Interviewer: The target is ferredoxin: MQKVIHERDKCIGCGACAAVCPDFFEMGDDGKSVLKGGKKVGKDFELTVKDAGCCKDAENACPVQIIHVK

The starting binder is: SYSLEEIYERLERVLEKLRGNERLRKLARYGISLVASYMEYGEEMNKRAVLIALRFMRRRLRELADEDYEEAVREFREALDEFERIVRRNQ

Here is the predicted structure of the unmutated complex.
């Protein structure tokens, strides 16, 4: 199992993750990205999946480095 | 050589020219968001990550290329190329 962590409160709204990894990320109405299916854990959102797919690409493309794949 | 403001304005014009092709418009909006973010937060944005995002956007643009929007697609690609030049120059 892999865990995707999204520090959404730190997102600047650049759209990179949604462009690179639309299967897991989309842009929300407040201009910040949303981790599809993520559960709120503290200030962050987390998703546990068998295969994180393109989330590693999103991690590498996030210019403020607030996406983590473990 | 263009300024970030000129690139932003070019992308807004590209977005208008893409009326009728929602997939290309969605990609253009991501491009606009990335440039706008760089204008506001460039000092905080990781250069390598921005270049990675641009590489994916250019690849996606090639995949979505549509002959009915050939001029807009060319202008979009050119704007992304100019933005990349600025990013590489700044760091």
């Amino acid at each position: 199992m892999q865990k995707v962590i999204h520090e959404r409160d730190k997102c600047i709204g650049c759209g990179a993750c949604a462009a690179v990894c639309p299967d897991f990320f989309e842009m929300g109405d407040d201009g910040k990205s949303v981790l599809k299916g993520g559960k709120k854990v503290g200030k962050d959102f987390e998703l546990t999946v068998k295969d994180a797919g393109c989330c590693k690409d999103a991690e590498n493309a996030c210019p403020v480095q607030i996406i983590h794949v473990k | 050589s263009y300024s970030l403001e000129e690139i932003y304005e070019r992308l807004e014009r590209v977005l208008e020219k893409l009326r009728g092709n929602e997939r290309l418009r969605k990609l253009a909006r991501y491009g606009i968001s990335l440039v706008a973010s760089y204008m506001e937060y460039g000092e905080e944005m990781n250069k390598r990550a921005v270049l990675i995002a641009l590489r994916f956007m250019r690849r996606r643009l090639r995949e979505l290329a549509d002959e009915d929007y050939e001029e807009a697609v060319r202008e979009f690609r050119e704007a992304l190329d100019e933005f990349e030049r600025i990013v590489r120059r700044n760091q």

Designer: All structures and outcomes here are computed, with each mutation judged from a predicted interface rather than measured.

Interviewer: The first trial changes the binder's second helix: Y to V at position 30, L to V at 34, and S to E at 37. What happens?

Designer: Y30 rests on target A18 and A19, while L34 and S37 meet target C14, L34 also through a backbone hydrogen bond. The combination is predicted to weaken binding sharply, leaving no reliable placement. Valine's shorter reach or glutamate's charge could be responsible.

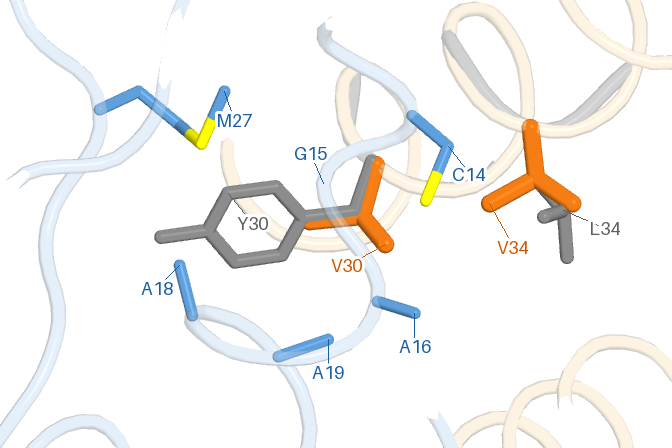
Y to V at 30 and L to V at 34, overlaid on the earlier pose near target C14, A18 and A19, with old side chains gray, new ones orange and target residues blue. In every panel, a dashed line is a polar contact in that particular model; only those that persist from model to model count as bonds in the text.

Interviewer: What about I to N at position 52?

Designer: I52, in the third helix, lies against target N60 and A61. The modelled interface deteriorates badly. Asparagine hydrogen-bonds to the N60 backbone, but that apparently cannot replace nonpolar packing.

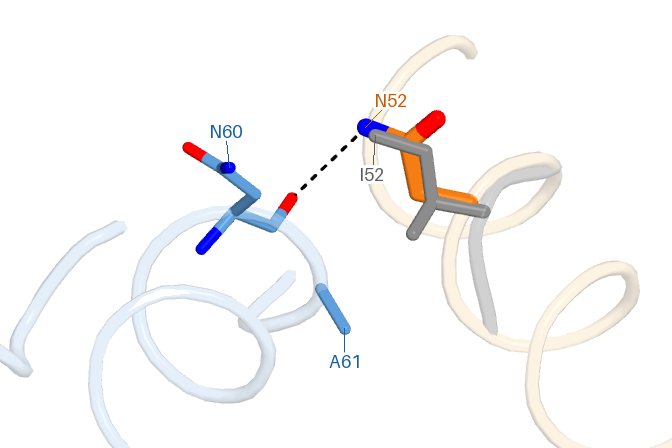
I to N at 52, beside target N60 and A61.

Interviewer: And S to N at position 33?

Designer: S33 only grazes target G13 and C14. The mutation is predicted to be very harmful. Asparagine sits more closely against C14, so perhaps a larger polar group is poorly accommodated there.

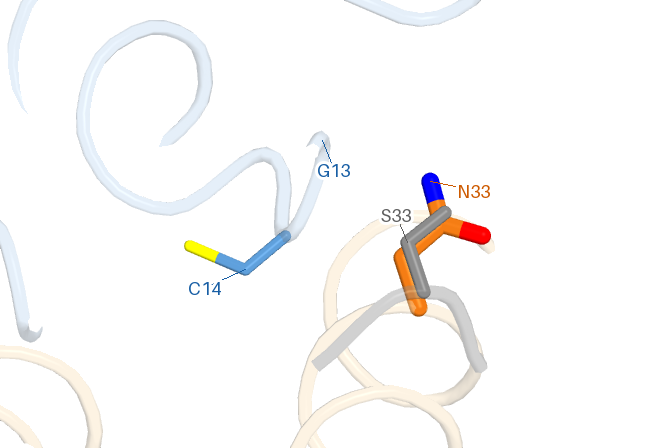
S to N at 33, near target G13 and C14.

Interviewer: Next come S to P at position 37 and M to W at 45.

Designer: S37 contacts target C14, and the loop residue M45 covers target I12 and P63. The modelled interaction gets much weaker, with no dependable arrangement. Proline may disrupt the helix, or tryptophan may crowd the loop.

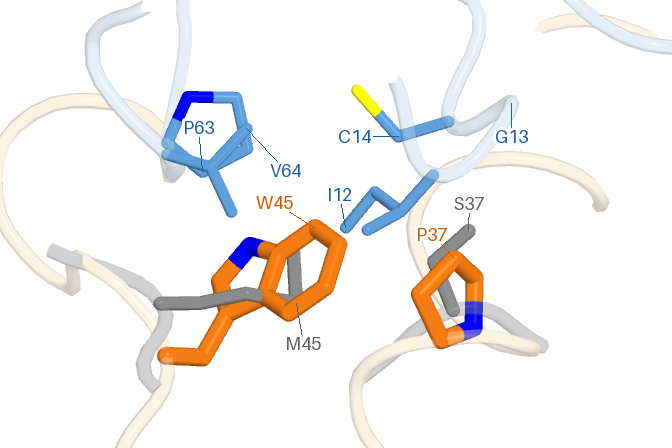
S to P at 37 and M to W at 45, overlaid on the earlier pose by target I12, C14 and P63.

Interviewer: How does Y to N at position 30 fare?

Designer: It replaces the ring lying on target A18 and A19, and is predicted to weaken binding greatly. Asparagine retains only A19, so lost coverage may matter in this design.

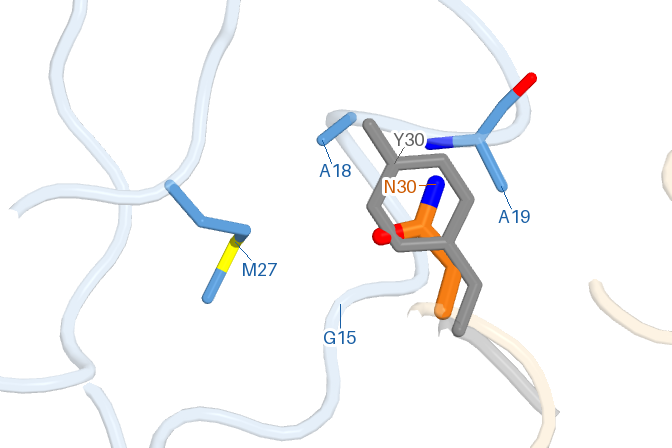
Y to N at 30, near target A18 and A19.

Interviewer: What about Y to I at position 41 with F to K at 56?

Designer: Y41 leans on target I12, and F56 on target V20 and D57. The modelled interface deteriorates severely, and the binder's placement becomes uncertain. Both rings go, and lysine may suit nonpolar V20 poorly, despite the nearby acid.

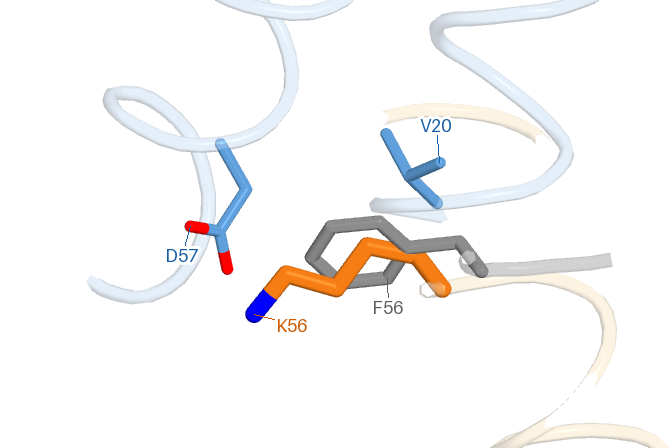
F to K at 56, by target V20 and D57.

Interviewer: And A to K at position 49 with F to L at 56?

Designer: A49 touches target A61 and P63, and F56 covers target V20 and D57. The pair is predicted to strengthen binding and becomes the incumbent. K49 reaches target N60, C62, P63 and Q65, while L56 keeps the ring's partners. Binder A53 now meets target A61, and binder R59 forms a salt bridge with target D57, though binder N46 and I52 lose some packing. The helix may sit better, but neither mutation can be credited alone.

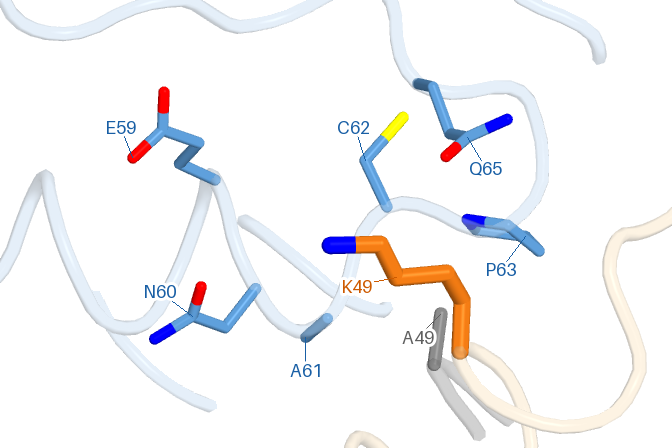
A to K at 49, among target N60, C62, P63 and Q65.

Interviewer: From there, what about L to H at position 34, A to R at 53, and M to Q at 57?

Designer: These residues contact target C14, A61 and A19, respectively. The modelled interaction gets far weaker, and no convincing complex emerges. All three put polar groups into nonpolar contacts, a plausible cost.

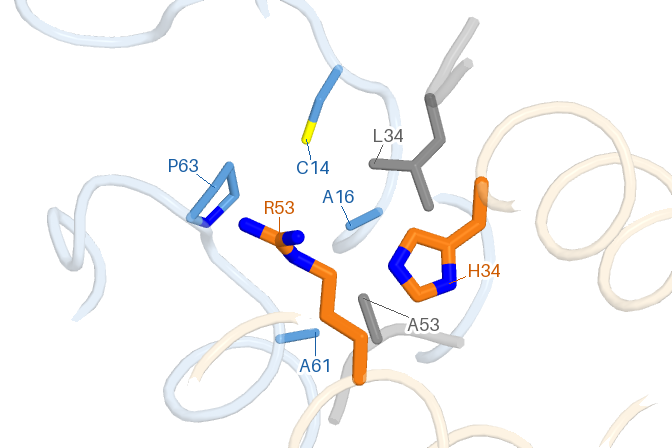
L to H at 34 and A to R at 53, near target C14 and A61.

Interviewer: And A to L at position 53?

Designer: A53 sits against target A61. Leucine is predicted to be highly harmful, leaving the docking unresolved. It is nonpolar too, so size is the likely problem.

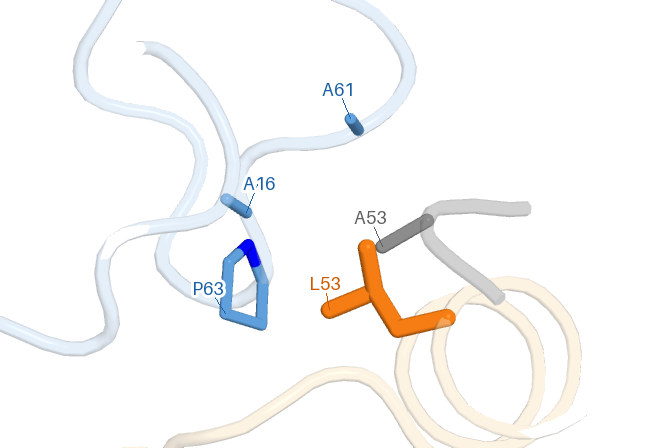
A to L at 53, near target A16, A61 and P63.

Interviewer: Next are S to E at position 33, Y to A at 41, and L to A at 56.

Designer: S33 skims target G13 and C14, Y41 meets target I12, and L56 contacts target V20 and D57. Predicted binding weakens drastically, with no trustworthy placement. The alanines probably sacrifice packing, and glutamate may crowd the C14 loop.

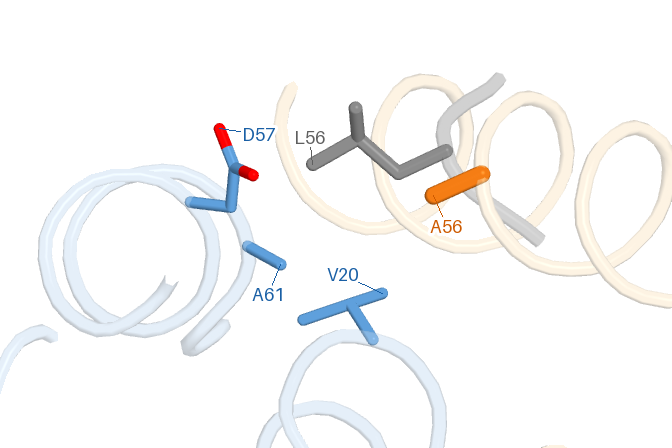
L to A at 56, by target V20 and D57.

Interviewer: What follows from M to F at position 45 and V to W at 50?

Designer: M45 spans target I12 and P63, while V50 just brushes P63. The modelled interface deteriorates markedly. W50 takes over I12 and P63, and F45 shifts to target V64. Binder K49 gains hydrogen bonds, but binder N46 loses its backbone bond to P63, and binder M57 leaves target A19. The bulky rings may displace the binder.

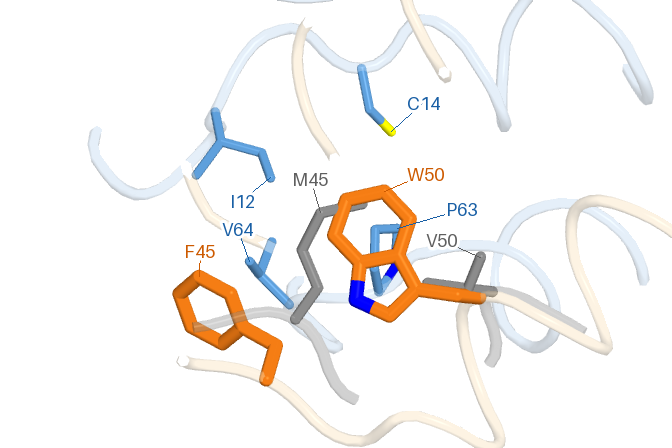
M to F at 45 and V to W at 50, around target I12, P63 and V64.

Interviewer: What does Y to N at position 30 do in the incumbent?

Designer: Here Y30 touches target A18, A19 and M27. The mutation is predicted to be helpful and is carried forward. N30 holds both alanines, whereas earlier it kept only A19. The mutations at 49 and 56 evidently change its effect, though contacts alone don't explain why it beats tyrosine.

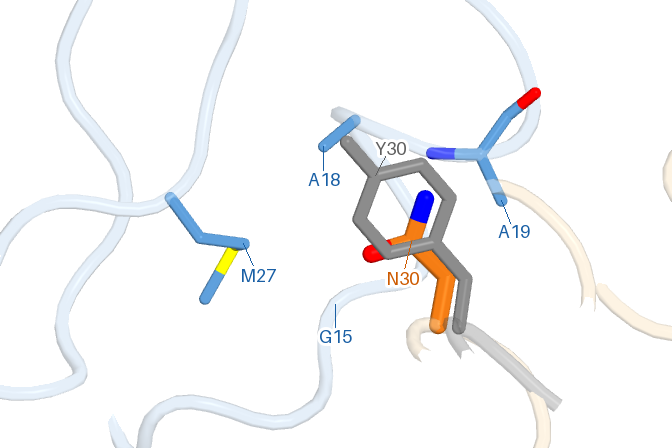
Y to N at 30, beside target A18, A19 and M27.

Interviewer: How about S to Q at position 37, M to F at 45, and L to Y at 56?

Designer: S37 meets target C14, M45 target I12 and P63, and L56 target V20 and D57. The modelled interaction gets much weaker and has no settled geometry. Every replacement is larger, suggesting crowding.

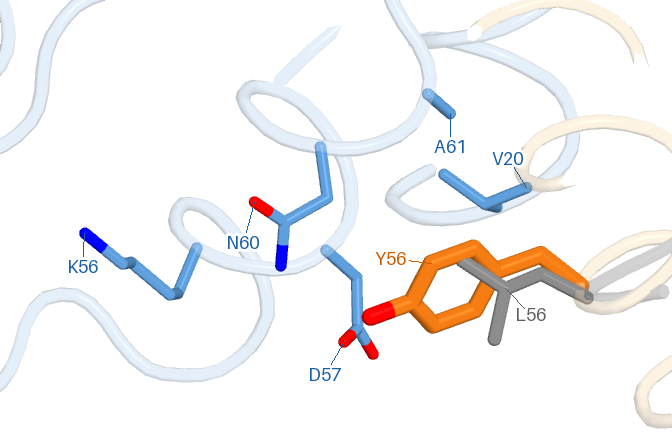
L to Y at 56, overlaid on the earlier pose near target V20 and D57.

Interviewer: And L to K at position 27 with S to E at 37?

Designer: Binder L27 rests on target A19, and S37 on target C14. Together the mutations are predicted to be very harmful, with no reliable docking. Either new charge might be costly to shield from water.

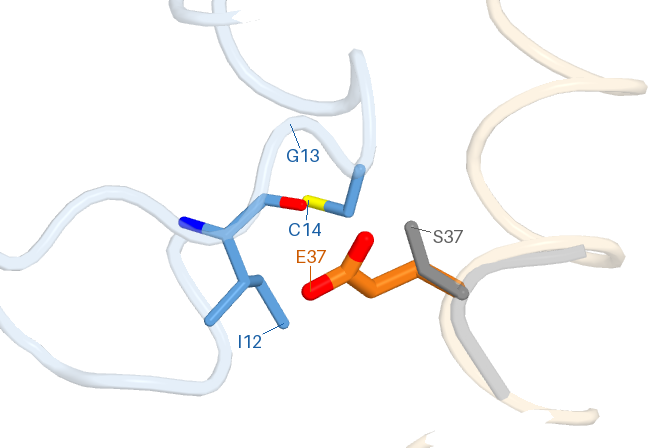
S to E at 37, overlaid on the earlier pose by target I12, G13 and C14.

Interviewer: What about A to S at position 53 and L to M at 56?

Designer: A53 contacts target A61, and L56 target V20 and D57. The modelled interface deteriorates substantially. M56 keeps those partners, while binder S53, S37 and K49 gain hydrogen bonds to the target's backbone. The contacts don't explain the decline.

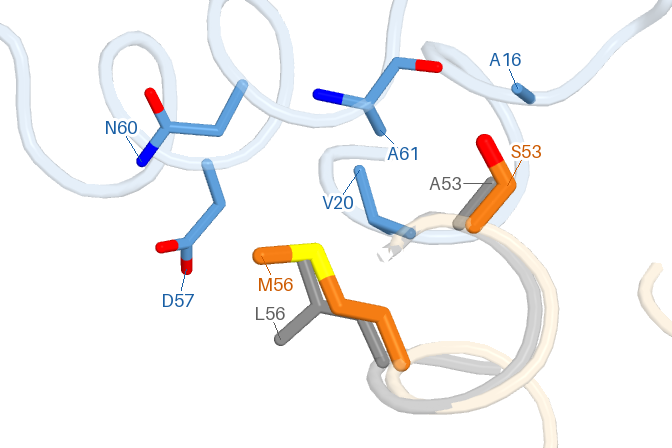
A to S at 53 and L to M at 56, near target V20, D57 and A61.

Interviewer: Next are L to F at position 34, V to T at 50, and E to A at 84.

Designer: L34 packs against and backbone-bonds to target C14, V50 grazes target P63, and E84 has no persistent target contact. The modelled interface improves, making this the incumbent. F34 keeps its hold on C14 and adds target A16 and P63. Binder M57 gains A16, while binder K49 loses target C62 and P63. T50 still only grazes, and A84 makes no lasting contact. The ring's wider coverage is a plausible cause, but it isn't tested alone.

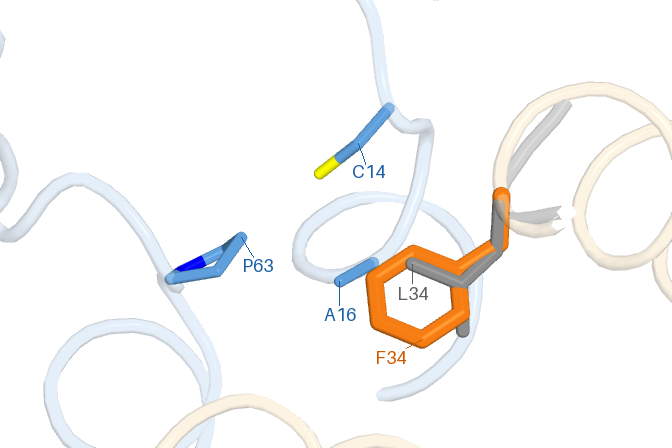
L to F at 34, among target C14, A16 and P63.

Interviewer: And A to G at position 53?

Designer: A53 lies against target A61. Glycine is predicted to be harmless but no better, so the incumbent stays. G53 skims target V20 and A61, while binder F34 loses target P63 and binder M57 loses target A16. Smallness seems to matter more here than the methyl group.

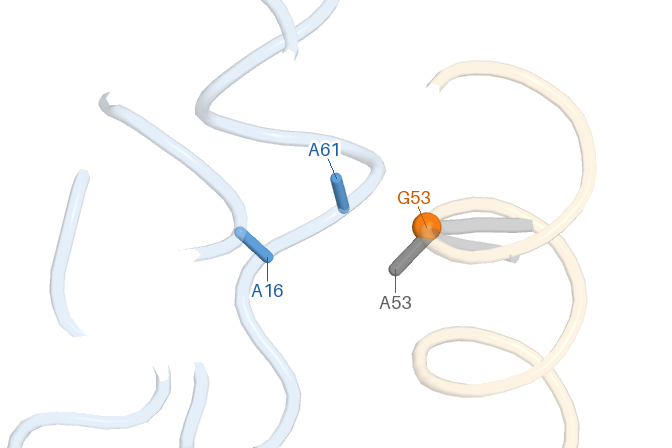
A to G at 53, near target A16 and A61.

Interviewer: What about M to I at position 45 and N to E at 46?

Designer: M45 covers target I12 and P63, and N46 hydrogen-bonds to P63, backbone to backbone. Predicted binding weakens greatly, leaving the placement uncertain. Branching or added charge may disturb the loop's shape.

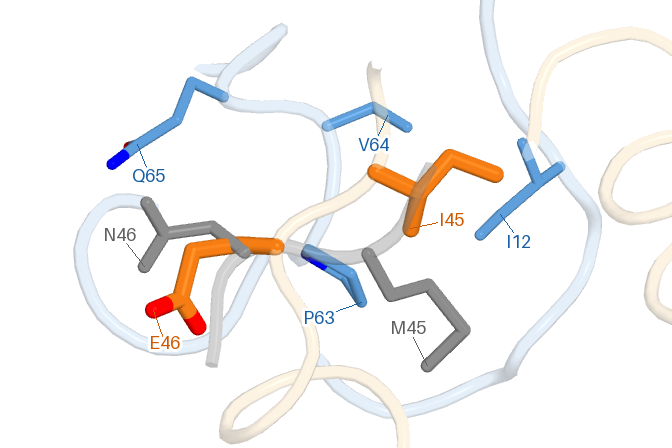
M to I at 45 and N to E at 46, near target I12 and P63.

Interviewer: Which design comes out best?

Designer: The one carrying N30, F34, K49, T50, L56 and A84. It has a confidently modelled interface and is predicted to bind far more strongly than the start: SYSLEEIYERLERVLEKLRGNERLRKLARNGISFVASYMEYGEEMNKRKTLIALRLMRRRLRELADEDYEEAVREFREALDEFARIVRRNQ

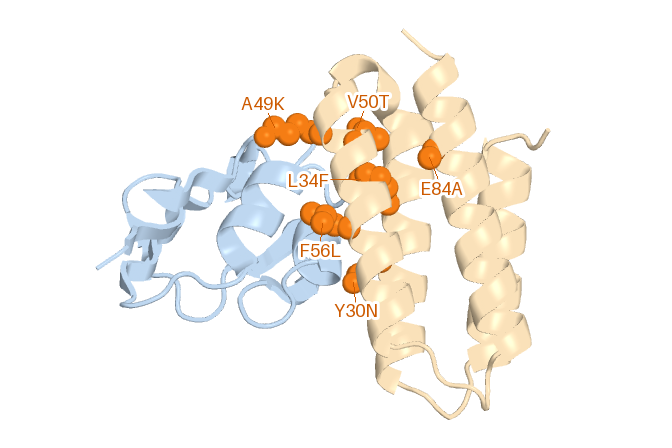
The final complex, with the target pale blue, the binder pale orange and mutated side chains as orange spheres.

Interviewer: So what does this target want from a binder?

Designer: The predictions favor closely fitted, largely nonpolar packing. Binder F34 covers target C14, A16 and P63, Y41 and M45 cover target I12, and L27 and M57 meet target A19. Binder I52 lies against target N60, and L56 against target V20. Polar support comes from the backbone bonds of binder F34 and N46, K49 reaching target N60 and Q65, and R59 pairing with target D57. Asparagine at 30 is favored only with the mutations at 49 and 56 in place.

They also favor small residues at binder positions 33 and 53, and probably 37. Avoid bulk there or trading I52's packing for a hydrogen bond. Rings at 45 and charges at 27 or 37 also look risky, though they appear only in combined trials.